Substitutions in a minibinder against a Devosia PTS sugar transporter subunit IIA

Target, PTS sugar transporter subunit IIA from Devosia (possibly one domain of it): MNITDLIGPADVYLNVELGNKKEVLRFLSDRVSEKCRSQSSECRNALAAREKLGSTAIGAGIAFPHAQLDGLDRALAIFVRPAHPVPYAAADEGPVDLILMLLSPSGATREHLDGLSSFARALRSQGVVQKLREAQTEDDVIAALQDRT

Starting minibinder: MEKEFKEKIKELIKKYLPKYKEYIEEISEIIFAFFMIAGLYYSGKSEKEGVKKAILNFLKEILGSYYDPEEAAKLAKKIIKELQ

This is the structural model for those sequences.
Amino acid sequence: MNITDLIGPADVYLNVELGNKKEVLRFLSDRVSEKCRSQSSECRNALAAREKLGSTAIGAGIAFPHAQLDGLDRALAIFVRPAHPVPYAAADEGPVDLILMLLSPSGATREHLDGLSSFARALRSQGVVQKLREAQTEDDVIAALQDRT
Amino acid sequence: MEKEFKEKIKELIKKYLPKYKEYIEEISEIIFAFFMIAGLYYSGKSEKEGVKKAILNFLKEILGSYYDPEEAAKLAKKIIKELQ
């Protein structure tokens, strides 16, 4: 699975004003409903249900919200860099400034894990993370996520 | 060394998560990436516990599809303990 199959420049949102995790999840779900005709409330509920198991903040200012959702034909992703770091994790893991969401069709376990592993591999590269933080355009973000070296 | 650490993760998945054997490559990459992001990569001082918590939460998620939530948490803690 190529990252460009999951995310393009239209799925990148830079300098978004977001105050907390609840606002992040609402923003993400509203954007999903614009892209795949899903109901925003169903997406928001699925993302929130995942967060209840434990925050998807993974350290280093990165949050990785994800869920499986009925009605999707394929996995999709959204990248958000808030205008200001967001208080996200209940355990005070530090504020989040990089948000990468993954949604997959319900029951598509292989597709879901493939997407998660692809993005996790990209995010473990300090060079990629630095480029994501320094990105000026949506295309800069996509180029950083396509790091093949 | 990086390759050997990944192989240890796969070994633990085989041992404790036999229902996920089909997804061993994907799960091992996710766990390894979490360690790299905040643990091994940053030398994990104050964030070291956050990395362990993130891995625990991820494992609880994927195991909760197939195991009772308390069993899933216990298995996740065992895997994390053996990776230290």
């Amino acid at each position: 699975m190529n990252i460009t199959d999951l995310i393009g420049p239209a799925d990148v949102y830079l300098n978004v004003e977001l105050g907390n995790k609840k606002e992040v999840l609402r923003f993400l779900s509203d954007r999903v409903s614009e892209k795949c005709r899903s109901q925003s409330s169903e997406c928001r509920n699925a993302l929130a249900a995942r967060e209840k198991l434990g925050s998807t903040a993974i350290g280093a200012g990165i949050a990785f919200p994800h869920a499986q959702l009925d009605g999707l034909d394929r996995a999709l992703a959204i990248f958000v860099r808030p205008a200001h770091p967001v208080p996200y994790a209940a355990a005070d893991e530090g504020p989040v400034d990089l948000i990468l969401m993954l949604l997959s069709p319900s029951g598509a376990t292989r597709e879901h894990l493939d997407g998660l592993s692809s993005f996790a591999r990209a995010l473990r590269s300090q060079g990629v993370v630095q480029k994501l933080r320094e990105a000026q355009t949506e295309d800069d973000v996509i180029a950083a996520l396509q790091d093949r070296t | 060394m990086e390759k050997e650490f990944k192989e240890k993760i796969k070994e633990l998945i085989k041992k404790y998560l036999p229902k996920y054997k089909e997804y061993i490559e994907e799960i091992s990459e996710i766990i390894f990436a979490f360690f790299m992001i905040a643990g091994l990569y940053y030398s994990g001082k104050s964030e070291k516990e956050g990395v362990k918590k993130a891995i625990l939460n991820f494992l609880k998620e994927i195991l909760g599809s197939y195991y009772d939530p308390e069993e899933a948490a216990k298995l996740a803690k065992k895997i994390i303990k053996e990776l230290q």

Every structure and effect described here was computed rather than measured, with each outcome resting on how a prediction scored the interface.

Design 1. E29D scored about level with the starting sequence, which remained the template. Glu29, in the binder's second helix, had packed against the target's Ser117 and Arg121 and formed a salt bridge with Arg124. The shorter Asp29 gave up Ser117 and Arg124 but paired with Arg121, so either arginine seemed an acceptable partner.

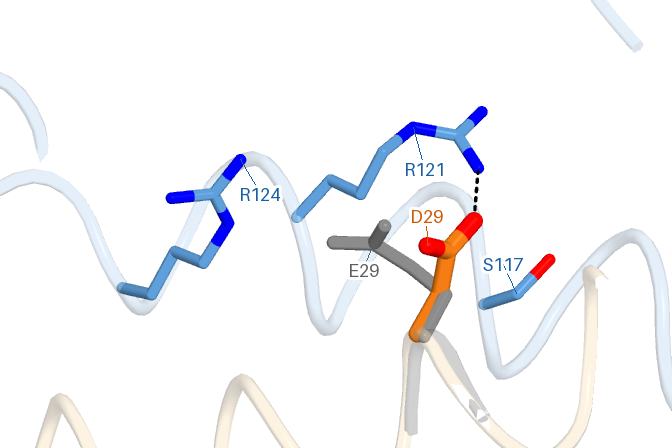
E29D beside the target's Ser117, Arg121 and Arg124, with the old side chain gray, the new one orange and target residues blue. Here and below, any dashes link polar atoms that lie close in one sampled model; the text follows the consensus of the predictions, so the two can differ.

Design 2. E29L scored below the template. Leu29 still lay against the target's Ser117 but lost Arg121 and could form no salt bridge. Elsewhere, the binder's Tyr42 gained a hydrogen bond to the backbone of target Ala60. Removing a negative charge from beside the arginines probably cost more than that returned.

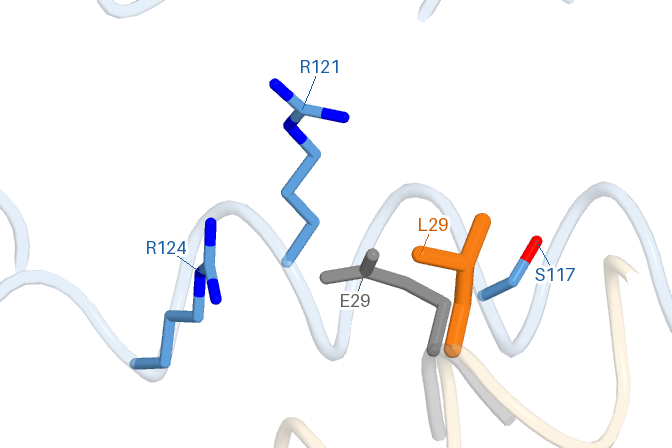
E29L with the target's Ser117, Arg121 and Arg124.

Design 3. Y42R with I55V scored above the template and replaced it. Neither binder position, 42 in a loop or 55 in the third helix, touched the target consistently before or after. The only addition was packing between the binder's Lys60 and the target's Leu53. That did little to explain the gain, and neither substitution could be credited separately.

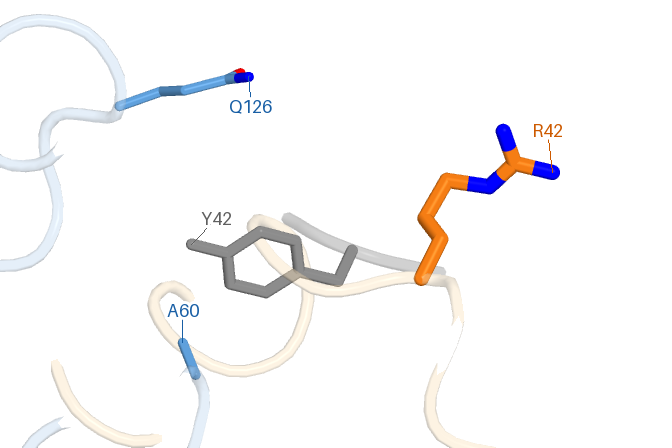
Y42R with the target's Ala60 and Gln126.

Design 4. L56F left the score essentially unchanged and was not kept. This third-helix position had no stable contact with the target as either leucine or phenylalanine. The binder's Lys6 no longer sat near the like-charged target Arg124, with no evident benefit.

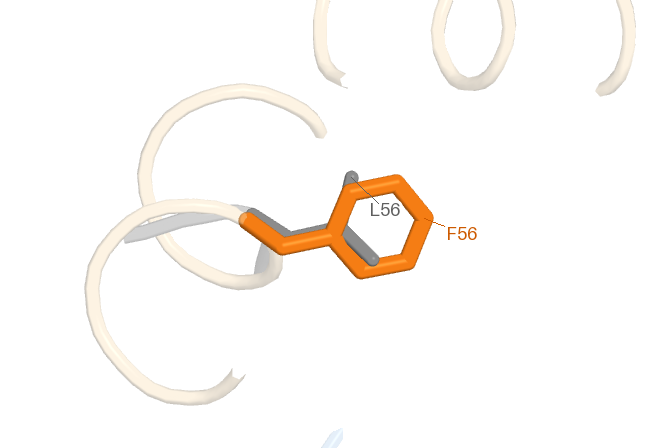
L56F, with no target residue close enough to draw.

Design 5. The pair E22K and N57I scored far below the template. In a binder loop, Lys22 kept the backbone hydrogen bond that Glu22 had made to the target's Arg110 but lost the salt bridge. In the third helix, Asn57 had packed on target Gly54 and hydrogen bonded to the backbone of Ser55. Ile57, with no polar group to offer, only grazed target Arg50, Ile58 and His66. The binder's Ala54 also came off target Ile58, amid other shifts. Losing the asparagine's hold on that target loop was a plausible cause, though the charge reversal could have contributed.

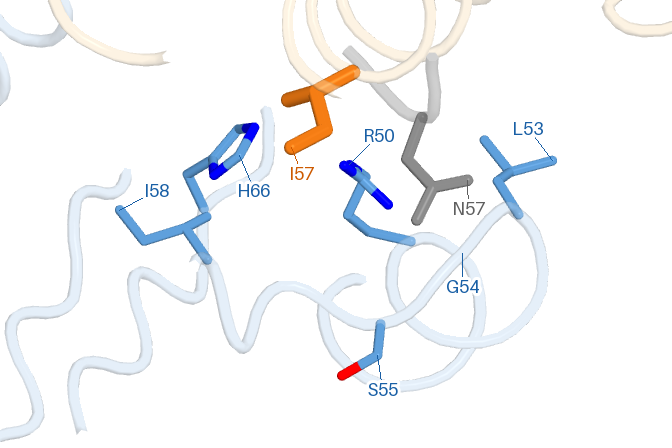
N57I among the target's Arg50, Leu53, Gly54, Ser55, Ile58 and His66.

Design 6. With Y23W, the score fell below the template's. Trp23 covered the same target residues as Tyr23 had from this loop: Thr109, Arg110 and Leu113. The binder's Phe58 gained contact with Leu113, but its Glu22 lost the salt bridge to Arg110 and its Asn57 lost the hydrogen bond to target Ser55. The larger ring may have nudged the binder out of register.

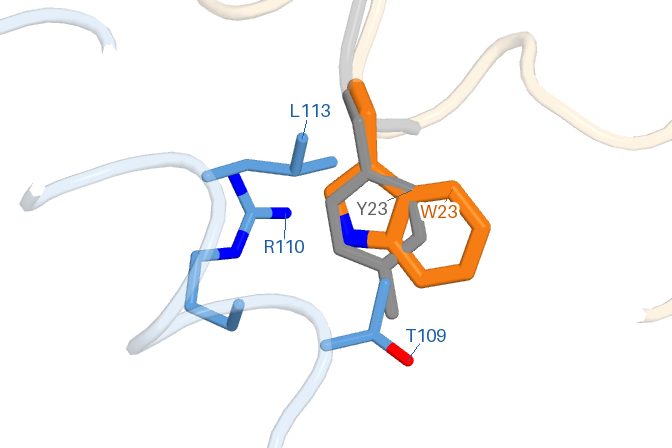
Y23W against the target's Thr109, Arg110 and Leu113.

Design 7. S43G scored on a par with the template, which stayed in place. Neither residue at this binder loop position made lasting contact with the target. A salt bridge appeared between the binder's Lys53 and the target's Asp92 without a clear payoff.

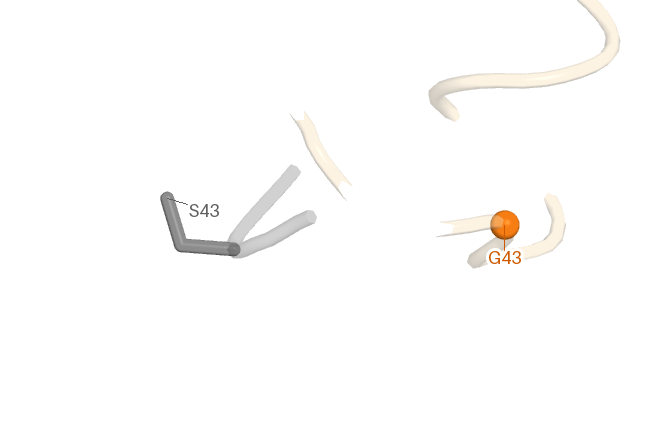
S43G, with the old binder laid onto the new pose and no target residue near enough to show.

Design 8. E29K came in below the template. In this template, Glu29 formed salt bridges with both Arg121 and Arg124 of the target, whereas Lys29 merely brushed Ser117. The binder's Ile30 picked up target Leu113, and its Lys60 lost target Leu53. Together with the aspartate and leucine results, this suggested that position 29 needed a negative charge to complement the arginines.

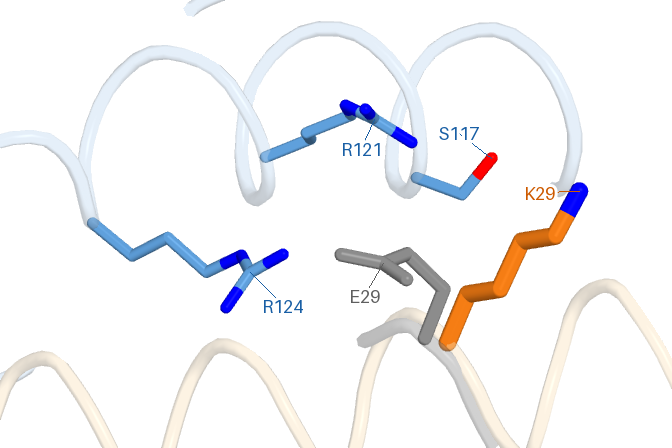
E29K near the target's Ser117, Arg121 and Arg124.

Design 9. Combining I37W, S46K and F58I put the score far below the template's. Ile37, in the second helix, had nestled against the target's Ile58, Leu123 and Arg124. Trp37 kept the latter two and reached Ala60, Ile62 and Val129, but left Ile58. In the third helix, position 46 barely reached target Asp92 either way, and position 58 stayed marginal, losing its light touch on target Leu113 and Leu116. The binder's Ala33 also came off Arg124, and its Glu22 lost the Arg110 salt bridge. Tryptophan may have been too bulky for the site, but shrinking Phe58 could also have disturbed the binder's own packing.

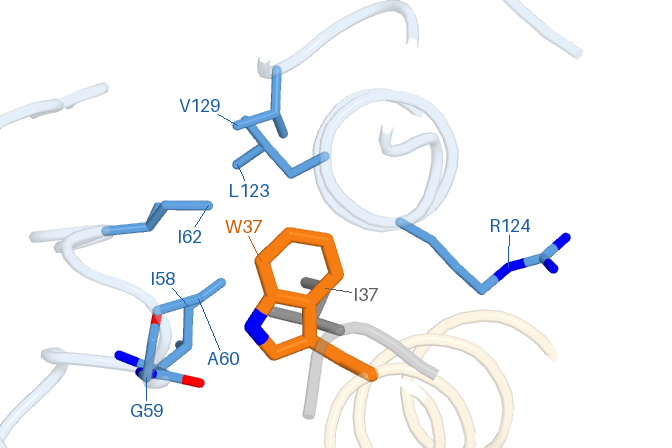
I37W among the target's Ile58, Gly59, Ala60, Ile62, Leu123, Arg124 and Val129.

Design 10. I27V plus E29L scored below the template. Val27, in the second helix, packed on the target's Leu113 just as Ile27 had. Leu29 kept contact with target Ser117 and Arg121 this time but lacked the glutamate's salt bridges. Since E29L had already lowered the score alone, the missing charge was the likelier cause.

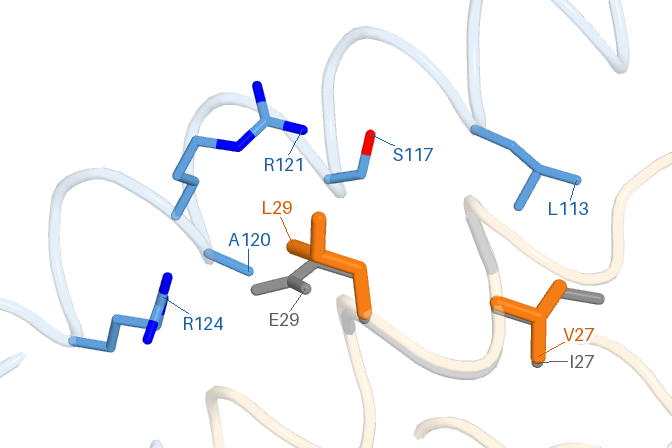
E29L and I27V with the target's Leu113, Ser117, Ala120, Arg121 and Arg124.

Design 11. Y41F, V51A and L56F together scored above the template and became the new one. The binder's loop residue Tyr41 had hydrogen bonded to target Gln126 in the starting design, but by now it simply rested on target Ala60. Phe41 did the same without the hydroxyl. Positions 51 and 56 in the third helix had no regular target contacts. L56F had been neutral alone, and the contacts did not reveal which substitution or combination helped.

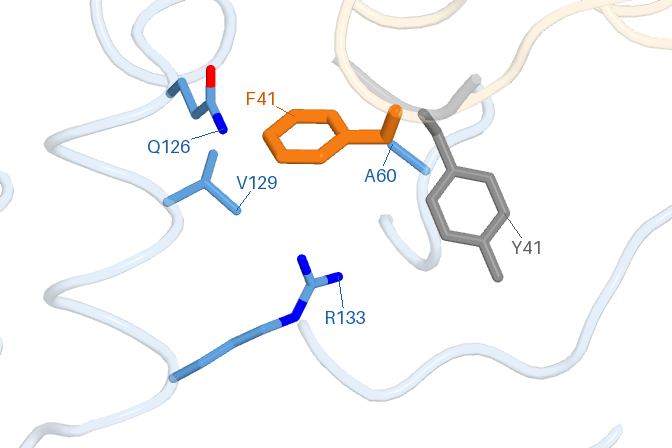
Y41F with the target's Ala60, Gln126, Val129 and Arg133.

Design 12. I37V with E61I dropped the score far below the template's. Val37 kept the target's Ile58 and Arg124 and touched Gly59, but no longer reached Leu123. Glu61, in the third helix, had packed on target Arg50, Leu53 and His66, with a salt bridge to Arg50 and a hydrogen bond to His66. Ile61 retained only the packing on Arg50 and Leu53. The binder's Met36 and Ala54 also lost their contacts with target Arg124 and Ile58, respectively. Both a looser hydrophobic fit and the missing polar interactions could have mattered.

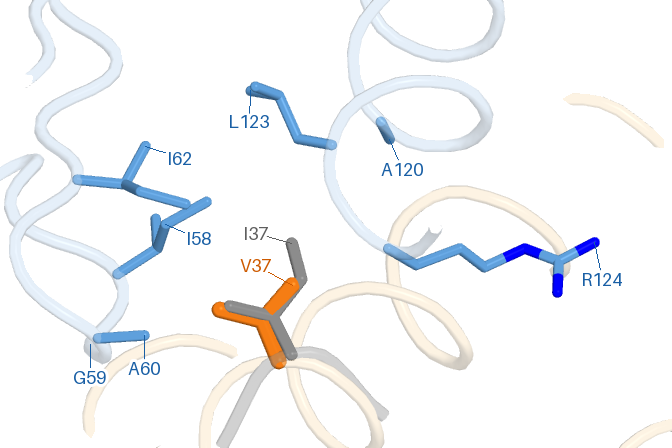
I37V among the target's Ile58, Gly59, Ala60, Ile62, Ala120, Leu123 and Arg124.

Design 13. E22R scored about the same as the template and was not adopted. Arg22 lost the salt bridge to the target's Arg110 but preserved the backbone hydrogen bond, and the binder's Leu40 gained contact with target Val129. The salt bridge therefore looked dispensable, which pointed toward N57I in design 5, although arginine and lysine need not behave alike.

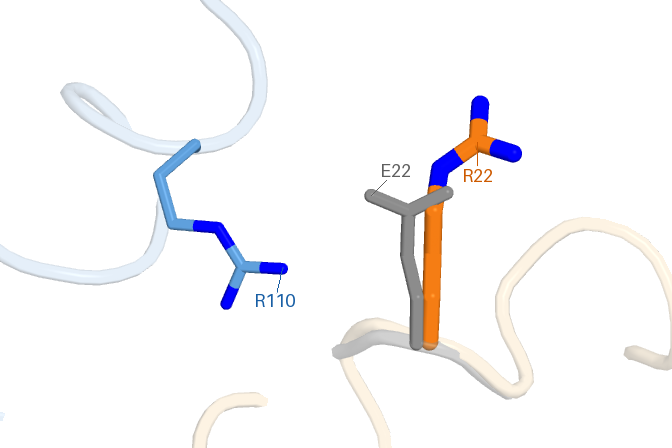
E22R next to the target's Arg110.

Design 14. The combination of E29D, F41V and E61L scored far below the template. Asp29 again paired with the target's Arg121, as it had harmlessly on its own. Val41 scarcely reached target Ala60, where the phenylalanine ring had rested. Leu61, like isoleucine before it, packed on target Arg50 and Leu53 but lost the salt bridge and the His66 hydrogen bond. This added to the suspicion that Glu61 mattered, without excluding a cost from F41V.

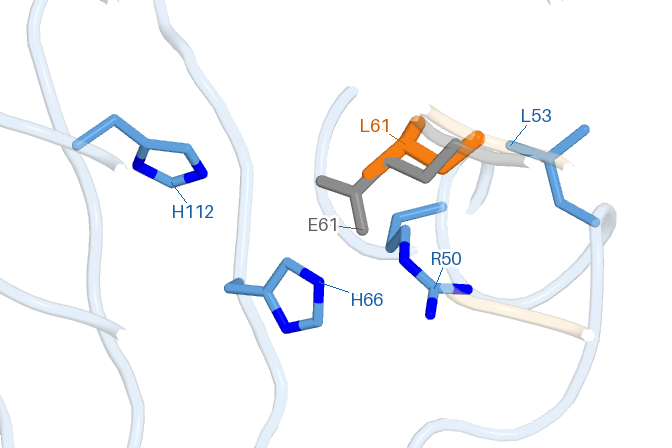
E61L with the target's Arg50, Leu53, His66 and His112.

Design 15. I27V alone made no real difference to the score, and the template kept Ile27. Both side chains packed on the target's Leu113, so the extra carbon of isoleucine appeared unnecessary. This supported attributing the drop in design 10 to E29L.

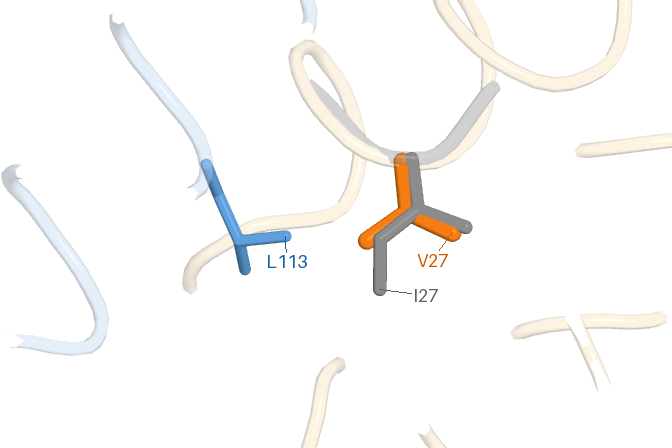
I27V beside the target's Leu113.

Design 16. S43G, applied to the current template, scored above it and was carried forward. Position 43 still made no persistent target contact. Glycine allows backbone angles that are difficult for serine, which might have suited the loop once Phe41 and its companion substitutions were present. The contacts themselves did not explain why the result differed from design 7.

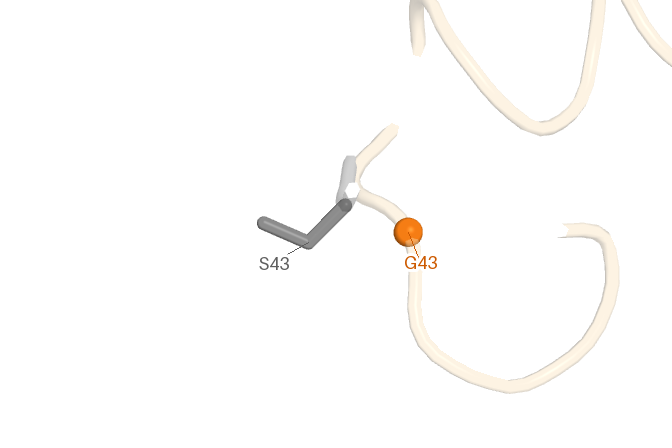
S43G, with no target residue within drawing distance.

Design 17. F34Y, I37K and E61A together scored far below the template. The complex could not be placed with confidence, so no new contacts could be read. In the template, the binder's Phe34 had packed on target Ile58 and Phe64, its Ile37 on Ile58, Leu123 and Arg124, and its Glu61 on the patch around Arg50 and His66. Adding a hydroxyl and a positive charge to a largely hydrophobic contact while removing the carboxylate could have hurt at any of these sites.

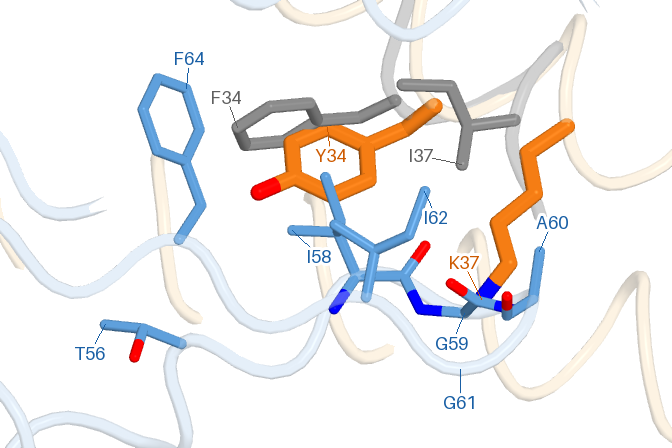
I37K and F34Y, with the variant laid onto the earlier design's pose, beside the target's Thr56, Ile58, Gly59, Ala60, Gly61, Ile62 and Phe64.

The best overall was design 16, which carried Y41F, Y42R, S43G, V51A, I55V and L56F. It scored far above the starting sequence and had a confidently predicted interface.

Final sequence: MEKEFKEKIKELIKKYLPKYKEYIEEISEIIFAFFMIAGLFRGGKSEKEGAKKAVFNFLKEILGSYYDPEEAAKLAKKIIKELQ

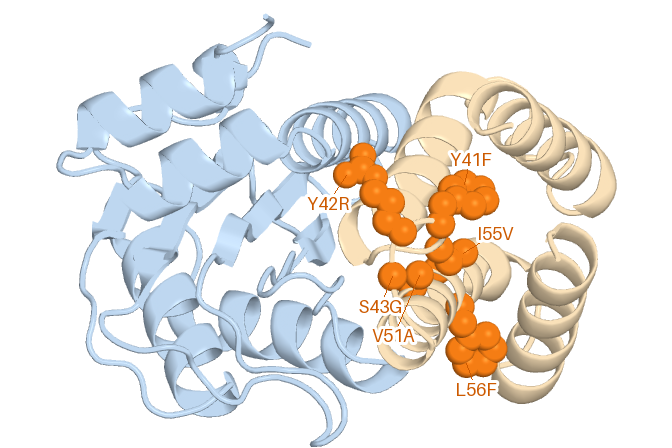
The whole final complex, with the target pale blue, the binder pale orange and side chains that differ from the start as orange spheres.

The predictions favored keeping the original contact residues and adjusting the binder around them, since every gain came from loop positions 41 to 43 or third-helix positions with little or no target contact. The clearest preference was for an acid at binder position 29, facing the target's Arg121 and Arg124; leucine and lysine both scored lower. Tyrosine was preferred over tryptophan at 23, while 22 tolerated arginine and 27 tolerated valine.

The modelled interface also rested on the binder's Glu26 pairing with target Arg110, and on hydrophobic side chains at 30, 33, 34 and 37 covering target Leu116, Ala120, Leu123, Ile58 and Phe64. Evidence from combined substitutions alone favored a medium-sized hydrophobic residue at 37, asparagine at 57 for the target's Ser55 backbone, and glutamate at 61 for its Arg50 and His66. For predicted binding, the changes to avoid were nonpolar replacements for these polar anchors at 29, 57 and 61 and, more tentatively, a change of size or charge at Ile37.